Mutating a nanobody against a bacterial GIY-YIG domain-containing protein

The target is a bacterial GIY-YIG domain-containing protein, or possibly one domain of it: MHYVYILKSEKDNRLYIGYSSDLKNRIKDHNEGLVGATKHRRPLELIYYEAYNDKKLAREREIQLKKFGSSYQGLIKRLKLK

The starting binder is a nanobody, numbered sequentially along its chain: QVQLVESGGGSAQPGGSLRLSCAVSGSINSNTALGWFRQAPGKQRELVARITVFIDYENYADSVKGRFTISRDNGWNTVYLQSNSLKPEDSAVYYCNVKFIGTANNPLYDYWGQGTQVTVSS

Computed backbone of the complex, before any changes:
Amino acid sequence: MHYVYILKSEKDNRLYIGYSSDLKNRIKDHNEGLVGATKHRRPLELIYYEAYNDKKLAREREIQLKKFGSSYQGLIKRLKLK
Amino acid sequence: QVQLVESGGGSAQPGGSLRLSCAVSGSINSNTALGWFRQAPGKQRELVARITVFIDYENYADSVKGRFTISRDNGWNTVYLQSNSLKPEDSAVYYCNVKFIGTANNPLYDYWGQGTQVTVSS
Repeated sequence: MHYVYILKSEKDNRLYIGYSSDLKNRIKDHNEGLVGATKHRRPLELIYYEAYNDKKLAREREIQLKKFGSSYQGLIKRLKLK
Repeated sequence: QVQLVESGGGSAQPGGSLRLSCAVSGSINSNTALGWFRQAPGKQRELVARITVFIDYENYADSVKGRFTISRDNGWNTVYLQSNSLKPEDSAVYYCNVKFIGTANNPLYDYWGQGTQVTVSS
């Protein structure tokens, strides 16, 4: 399975959008300080994920969310993260 | 709907231990995170420890890492916080929390207990 996920930083309350085929180990890496983008934002909470059986679909979804356009804004509204 | 009841709070000496319990009633699933937060007077509520069920991962605040351990029973009917090597800075109201991780069609849901006081003498 291929996951597109959103973490919330408990330090700054801001989000991080990522992709992984191994979500458990990826979240562990974030919280152990092994991911540069989130190293200083720990601890990080998994708040949302989408599962795809096709890596290409998961990567396309991640790209769309990272544009912070209507797909992102619709998701943020639905999750009540304004 | 989920209901949460904390217990096991009280007074401790510095270096002492307390075991907090949270009774969880209602249905939870693999898209759930369970945890403990705390709030000292005049401060914001902060994460202490959390288990994310789906990925079986425990997350700890830096201030409690190595001293506190979150755990649960096999049925997720009770979540525990074993709080060792207590310091006066650990004095706070401790809250149990259940959060349903969001999916494509579902919003987040948060449930909170009413809290249990932990007081560590200075």

All structures and effects on binding described here come from computational prediction, and none from laboratory measurement.

The first candidate carries Gly102Glu in the binder's CDR3, and its predicted affinity is lower than that of the starting design, our baseline. Glutamate adds bulk and charge where there was no side chain. Neither version settles into a reliable position on the target, however, so there are no contacts to explain the drop.

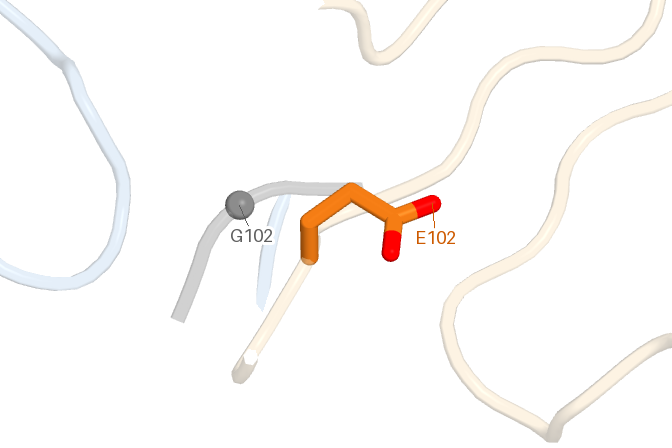
Gly102Glu, with the old binder laid onto the new pose and no target residue near enough to draw; close-ups show the old side chain in gray, the new one in orange and target residues in blue. These views use one predicted model apiece and draw its polar contacts as dashes; some don't hold up in repeat predictions, and the text doesn't count them.

The Asn59Arg variant, in CDR2, is predicted to bind about as well as the baseline. A long, positively charged side chain replaces a short amide, but the placement stays uncertain and the baseline is unchanged.

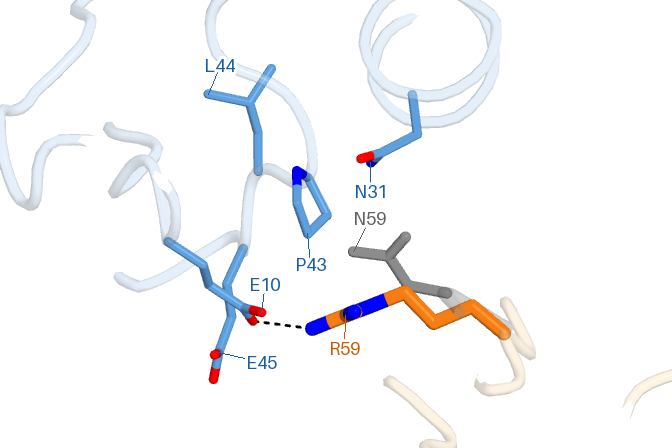
Asn59Arg, with target residues Glu10, Asn31, Pro43 and Glu45.

For Gly102Val, we'd expect weaker binding than the baseline's. Again there is no trustworthy pose to inspect. Since both a charged and a hydrophobic replacement do badly, I suspect the loop needs glycine's small size or backbone freedom.

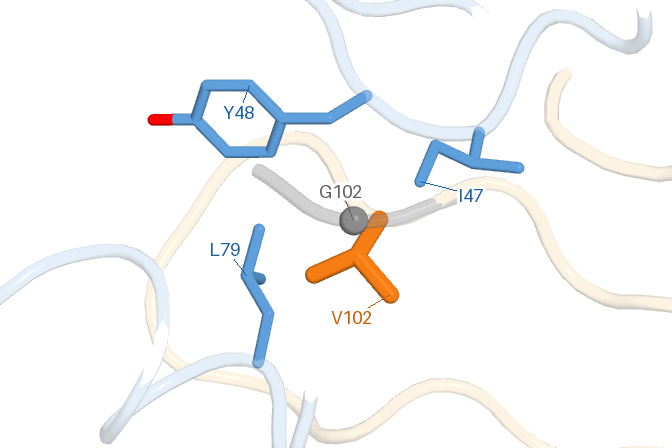
Gly102Val, with target residues Ile47, Tyr48 and Leu79.

With Asn59Ser, the binder is expected to hold the target just as strongly as before. The model can now place the nanobody, but the small serine makes no consistent contact with the target. We keep the asparagine.

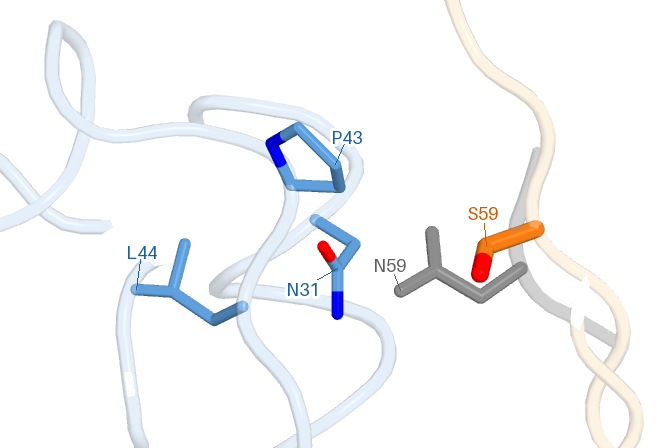
Asn59Ser, with target residues Asn31, Pro43 and Leu44.

Predicted affinity for Ile55Trp, also in CDR2, is essentially unaltered. Where the baseline offers no dependable contacts, Trp55 lies against the target's helical Leu23 and Lys24 and its strand residue Leu46, and makes a backbone hydrogen bond to Lys24. Leucines and the aliphatic stem of a lysine are reasonable partners for an indole ring, but they bring no clear advantage, and the mutation is not kept.

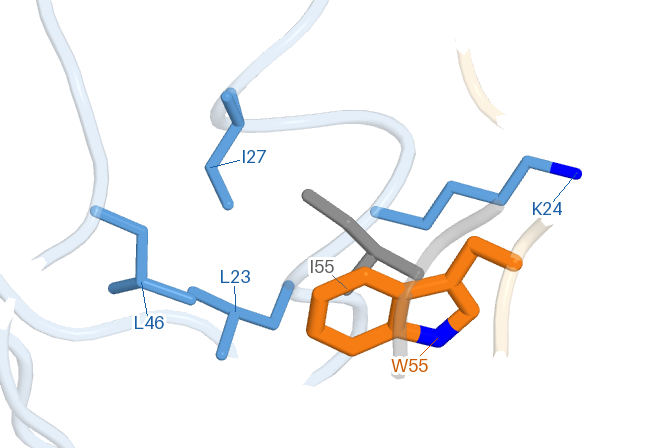
Ile55Trp, with target residues Leu23, Lys24, Ile27 and Leu46.

The Tyr57Trp variant probably binds about equally to the baseline, by the model's estimate. This CDR2 tryptophan rests on the target's Ile27 and Asn31, one helical turn apart. The tyrosine version has no reliable pose for comparison, and with nothing gained overall, tyrosine stays.

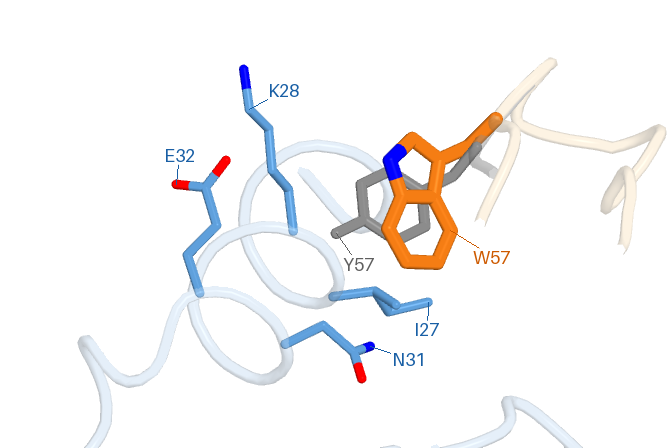
Tyr57Trp, with target residues Ile27, Lys28, Asn31 and Glu32.

For Tyr57Arg, we'd expect binding to fall below the baseline's. The complex is uncertain before and after, so contacts cannot tell us why. Taken with the tolerated tryptophan, the result suggests that an aromatic ring suits this position better than a flexible, charged chain.

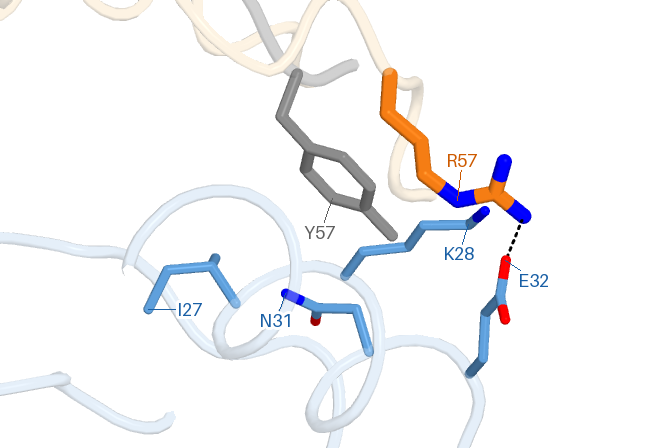
Tyr57Arg, with target residues Ile27, Lys28, Asn31 and Glu32.

If we make Asn106Gln in CDR3, predicted binding stays much the same. The complex now takes a defined arrangement, but the longer amide only grazes the target's Leu79, apparently too little to matter. We leave this mutation behind.

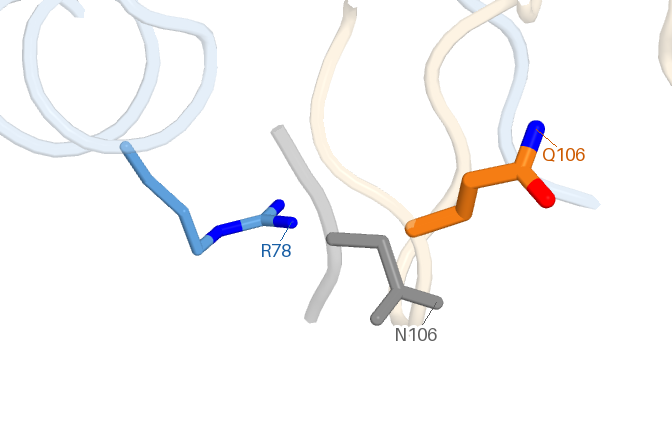
Asn106Gln, with target residue Arg78.

Computed affinity for Ile101Leu, another CDR3 mutation, is about level with the baseline. The swap moves a branch point while preserving size and hydrophobicity, and the pose remains unresolved. The starting design is still the baseline.

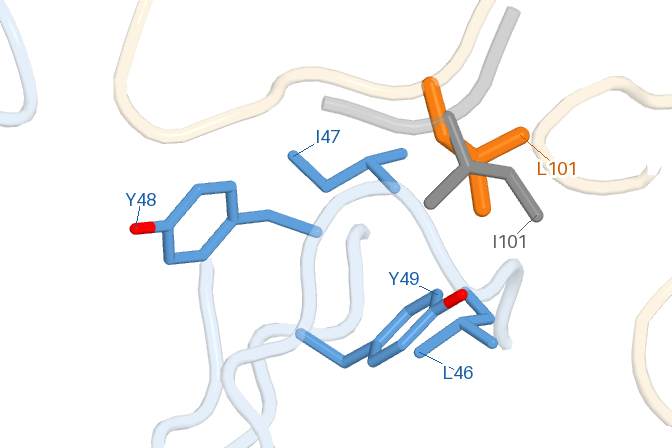
Ile101Leu, with target residues Leu46, Ile47, Tyr48 and Tyr49.

The Ala104Pro variant is predicted to bind the target better, and it becomes the baseline. With alanine the nanobody has no secure placement, whereas Pro104 sits against Tyr48 and Glu50 on a target strand. Two residues earlier in CDR3, the binder's Gly102 makes backbone-to-backbone hydrogen bonds with the target's Ile47 and Tyr49, much as neighboring strands pair in a sheet. Proline offers a nonpolar ring to the tyrosine and restricts its own backbone, so it may both add packing and hold the loop in a shape suited to that pairing.

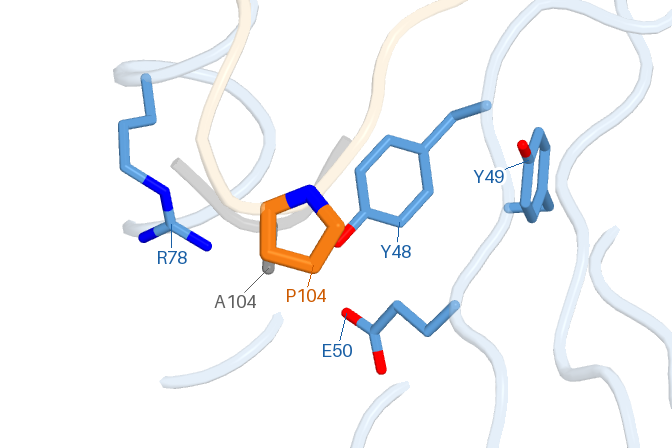
Ala104Pro, with target residues Tyr48, Tyr49, Glu50 and Arg78.

For Gly102Asp, we'd expect much weaker binding than the new baseline's. Glycine's hydrogen bonds to the target's Ile47 and Tyr49 give way to a complex the model cannot place with confidence. Such a close backbone approach probably leaves little room for a side chain, and a carboxylate would also be costly to shield from water.

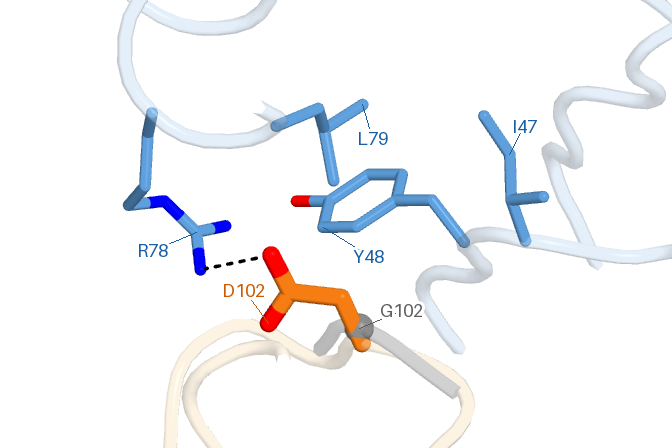
Gly102Asp, with target residues Ile47, Tyr48, Arg78 and Leu79.

With Gly102Leu, the binder is expected to hold the target less strongly. The well-defined pose again disappears, and with it any clear pairing to the target's Ile47 and Tyr49. Leucine is neutral, so charge cannot be the whole problem at this position.

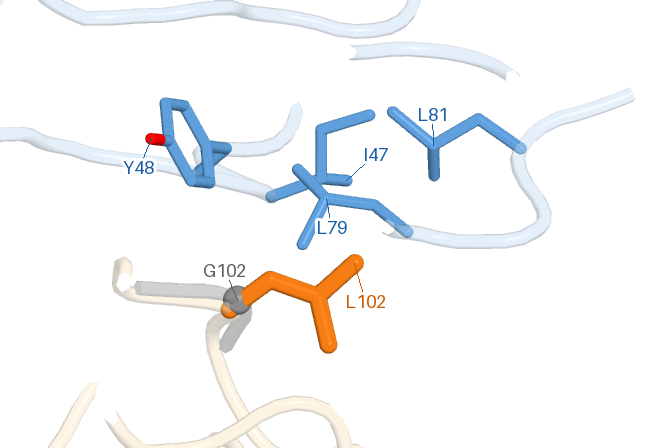
Gly102Leu, with target residues Ile47, Tyr48, Leu79 and Leu81.

Predicted affinity for Leu108Asp, further along CDR3, is reduced. In the baseline, Leu108 leans on the target's Ile47, while the aspartate version has no convincing pose. The likely cost is replacing a hydrophobic partner for that isoleucine with a short, charged group that prefers water. Leucine stays.

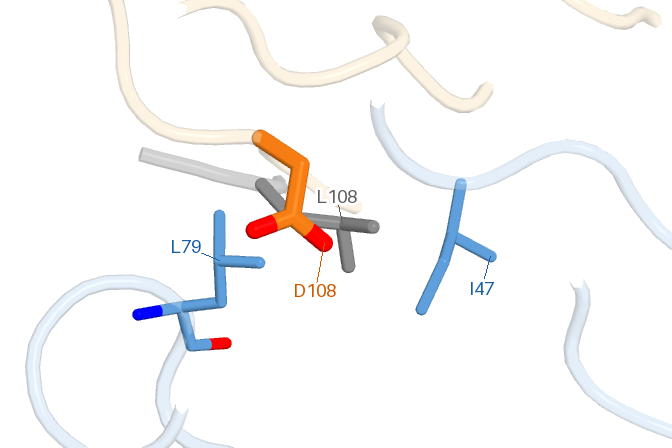
Leu108Asp, with target residues Ile47 and Leu79.

The Gly102Trp variant binds far worse, according to the prediction. We exchange a glycine bonded to the backbone of the target's Ile47 and Tyr49 for the largest side chain available, and the placement becomes unreliable. That fits the idea of a crowded site, and the Ala104Pro design remains the baseline.

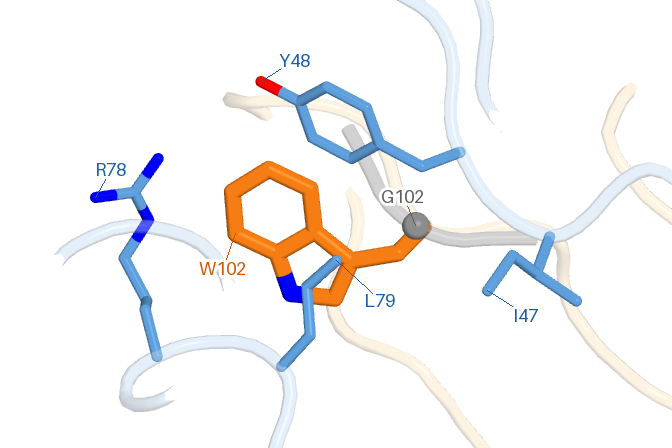
Gly102Trp, with target residues Ile47, Tyr48, Arg78 and Leu79.

For Lys99Leu in CDR3, we'd expect much stronger binding than the baseline's, and the mutation is carried forward alongside Pro104. The old lysine packs against the target's Glu45 and forms a salt bridge with it, but also lies near the like charge of the target's Lys8. Leucine only brushes Glu45, Leu46 and Ile47. Elsewhere, the binder's Tyr57 and Asn59 come to rest on the target's Asn31, with Asn59 adding a hydrogen bond. The binder's Arg50 loses its salt bridge to Glu10 and its packing on Glu45, and the binder's Asp56 loses its salt bridge to Lys24.

Since leucine itself contributes so little contact, I'd infer that the gain comes from removing a poorly placed positive charge, from letting the interface resettle, or both. A salt bridge can evidently be worth giving up when its surroundings are unfavorable.

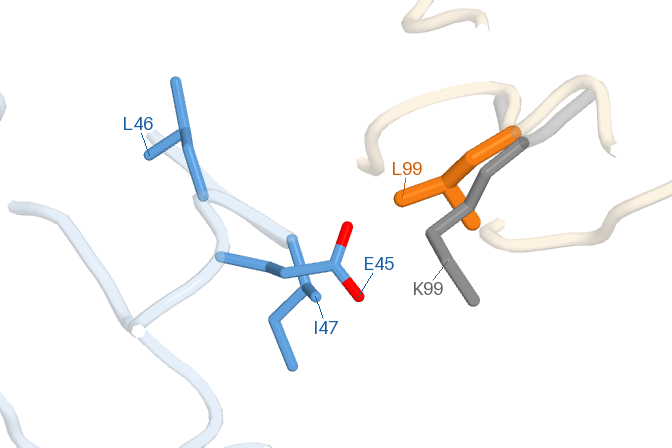
Lys99Leu, with target residues Glu45, Leu46 and Ile47.

If we make Gly102Leu on this new baseline, predicted binding is much weaker. This time the pose survives: Leu102 keeps the backbone hydrogen bonds to the target's Ile47 and Tyr49 and adds packing against Tyr48, Leu79 and Leu81. But the binder's Asn31 loses contact with Tyr49, its Ile101 comes away from Tyr48, and its Thr103 loses a backbone hydrogen bond to Arg78. The leucine seems to make room for itself at its neighbors' expense, so we keep glycine.

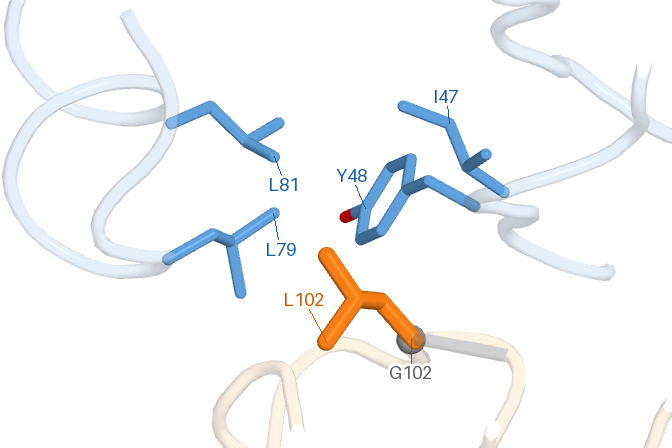
Gly102Leu in the Leu99 background, with target residues Ile47, Tyr48, Leu79 and Leu81.

Computed affinity for Asn31Arg, in the binder's CDR1, is about unchanged. Asparagine both packs against the target's Tyr49 and hydrogen bonds to it, whereas arginine retains only the packing. Either that bond contributes little or the longer side chain compensates for it. The baseline keeps asparagine.

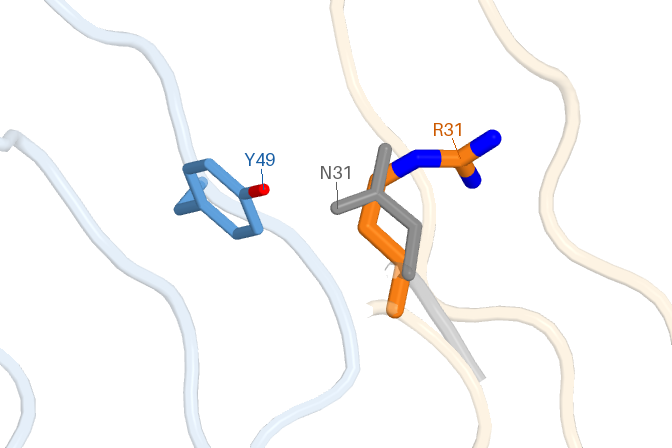
Asn31Arg in the binder, with target residue Tyr49.

The Phe54Thr variant, in CDR2, is predicted to bind better and becomes the baseline. Phenylalanine rests on the target's Leu23, while the smaller threonine lies against Tyr49. The binder's Ile55 takes over the Leu23 contact, and its Asp56 gains a backbone hydrogen bond to Lys24. Meanwhile, the binder's Tyr57 and Asn59 lose their contacts with the target's Asn31, which therefore appear dispensable. Removing the bulky ring plausibly lets CDR2 sit more comfortably between the target's helix and strand.

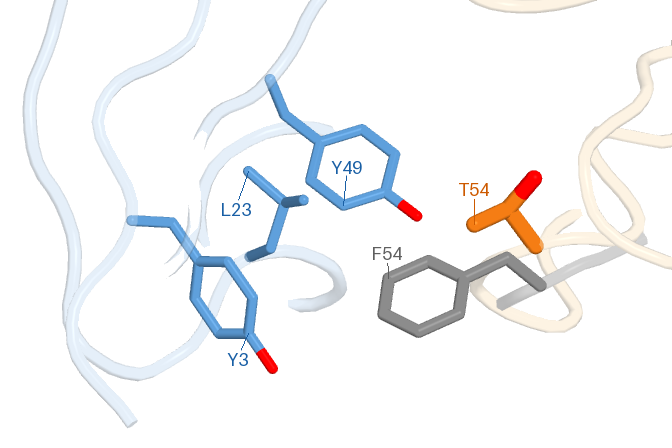
Phe54Thr, with target residues Tyr3, Leu23 and Tyr49.

For Gly102Thr, we'd expect far weaker binding than the baseline's, and glycine stays. Threonine preserves the backbone pairing with the target's Ile47 and Tyr49, adds a hydrogen bond to the Ile47 backbone and touches Leu79. Yet the binder's Thr103 loses its backbone hydrogen bond to Arg78, as it does with leucine in the Leu99 background. Even a modest side chain may distort this stretch of loop by more than its new contacts repay.

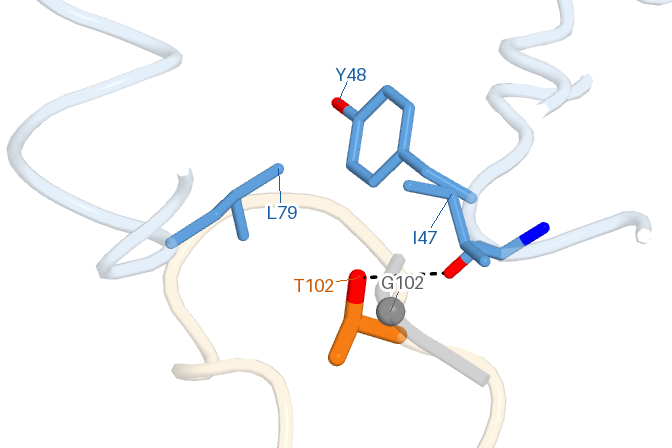
Gly102Thr, with target residues Ile47, Tyr48 and Leu79.

The best design overall combines Ala104Pro, Lys99Leu and Phe54Thr. It has a confidently modelled interface and is predicted to bind far better than the starting nanobody.

Its sequence is: QVQLVESGGGSAQPGGSLRLSCAVSGSINSNTALGWFRQAPGKQRELVARITVTIDYENYADSVKGRFTISRDNGWNTVYLQSNSLKPEDSAVYYCNVLFIGTPNNPLYDYWGQGTQVTVSS

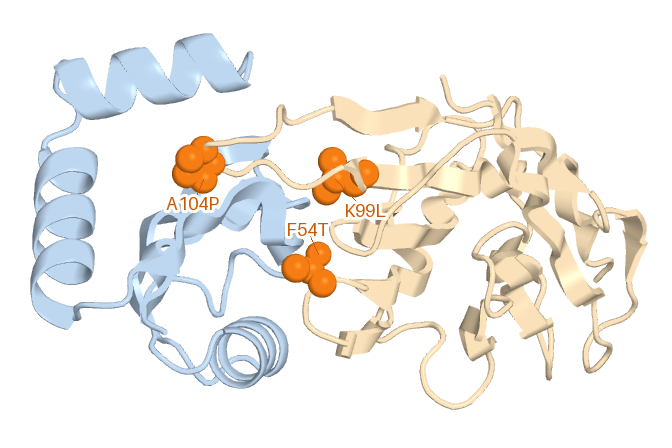
The whole final complex, with the target in pale blue, the binder in pale orange and the side chains that differ from the start as orange spheres.

The predictions favor a binder whose CDR3 pairs with the target's strand at Ile47 and Tyr49. That calls for glycine at binder position 102, where every replacement tried, whether acidic, polar, aliphatic or aromatic, lowers predicted binding. Nonpolar side chains flank it: Ile101 against the target's Leu46, Ile47 and Tyr49, Pro104 against Tyr48 and Glu50, and Leu108 against Ile47, Leu79 and Leu81. The binder's Thr103 packs on Tyr49 and ties the loop to Arg78 through a backbone hydrogen bond. At position 99, neutral leucine is much preferred to lysine.

In CDR2, the predictions favor a small threonine over phenylalanine at 54, which joins the binder's Asn31 against the target's Tyr49. The target's helix is met by hydrophobic Ile55 on Leu23, Lys24 and Ile27, by Asp56 with its backbone hydrogen bond to Lys24, and by aromatic Tyr57 on Ile27 and Lys28. The binder's Arg50 forms a salt bridge with Glu45, and its framework residues Phe37 and Leu47 touch Glu10 and Pro43, though these three binder positions are untested. The substitutions tried at binder positions 31, 55, 59, 101 and 106 make little difference.

What the predictions disfavor is a side chain at 102, aspartate at 108, arginine at 57 and lysine at 99 near the target's Lys8. A new contact is best judged together with what it displaces along the rest of the loop.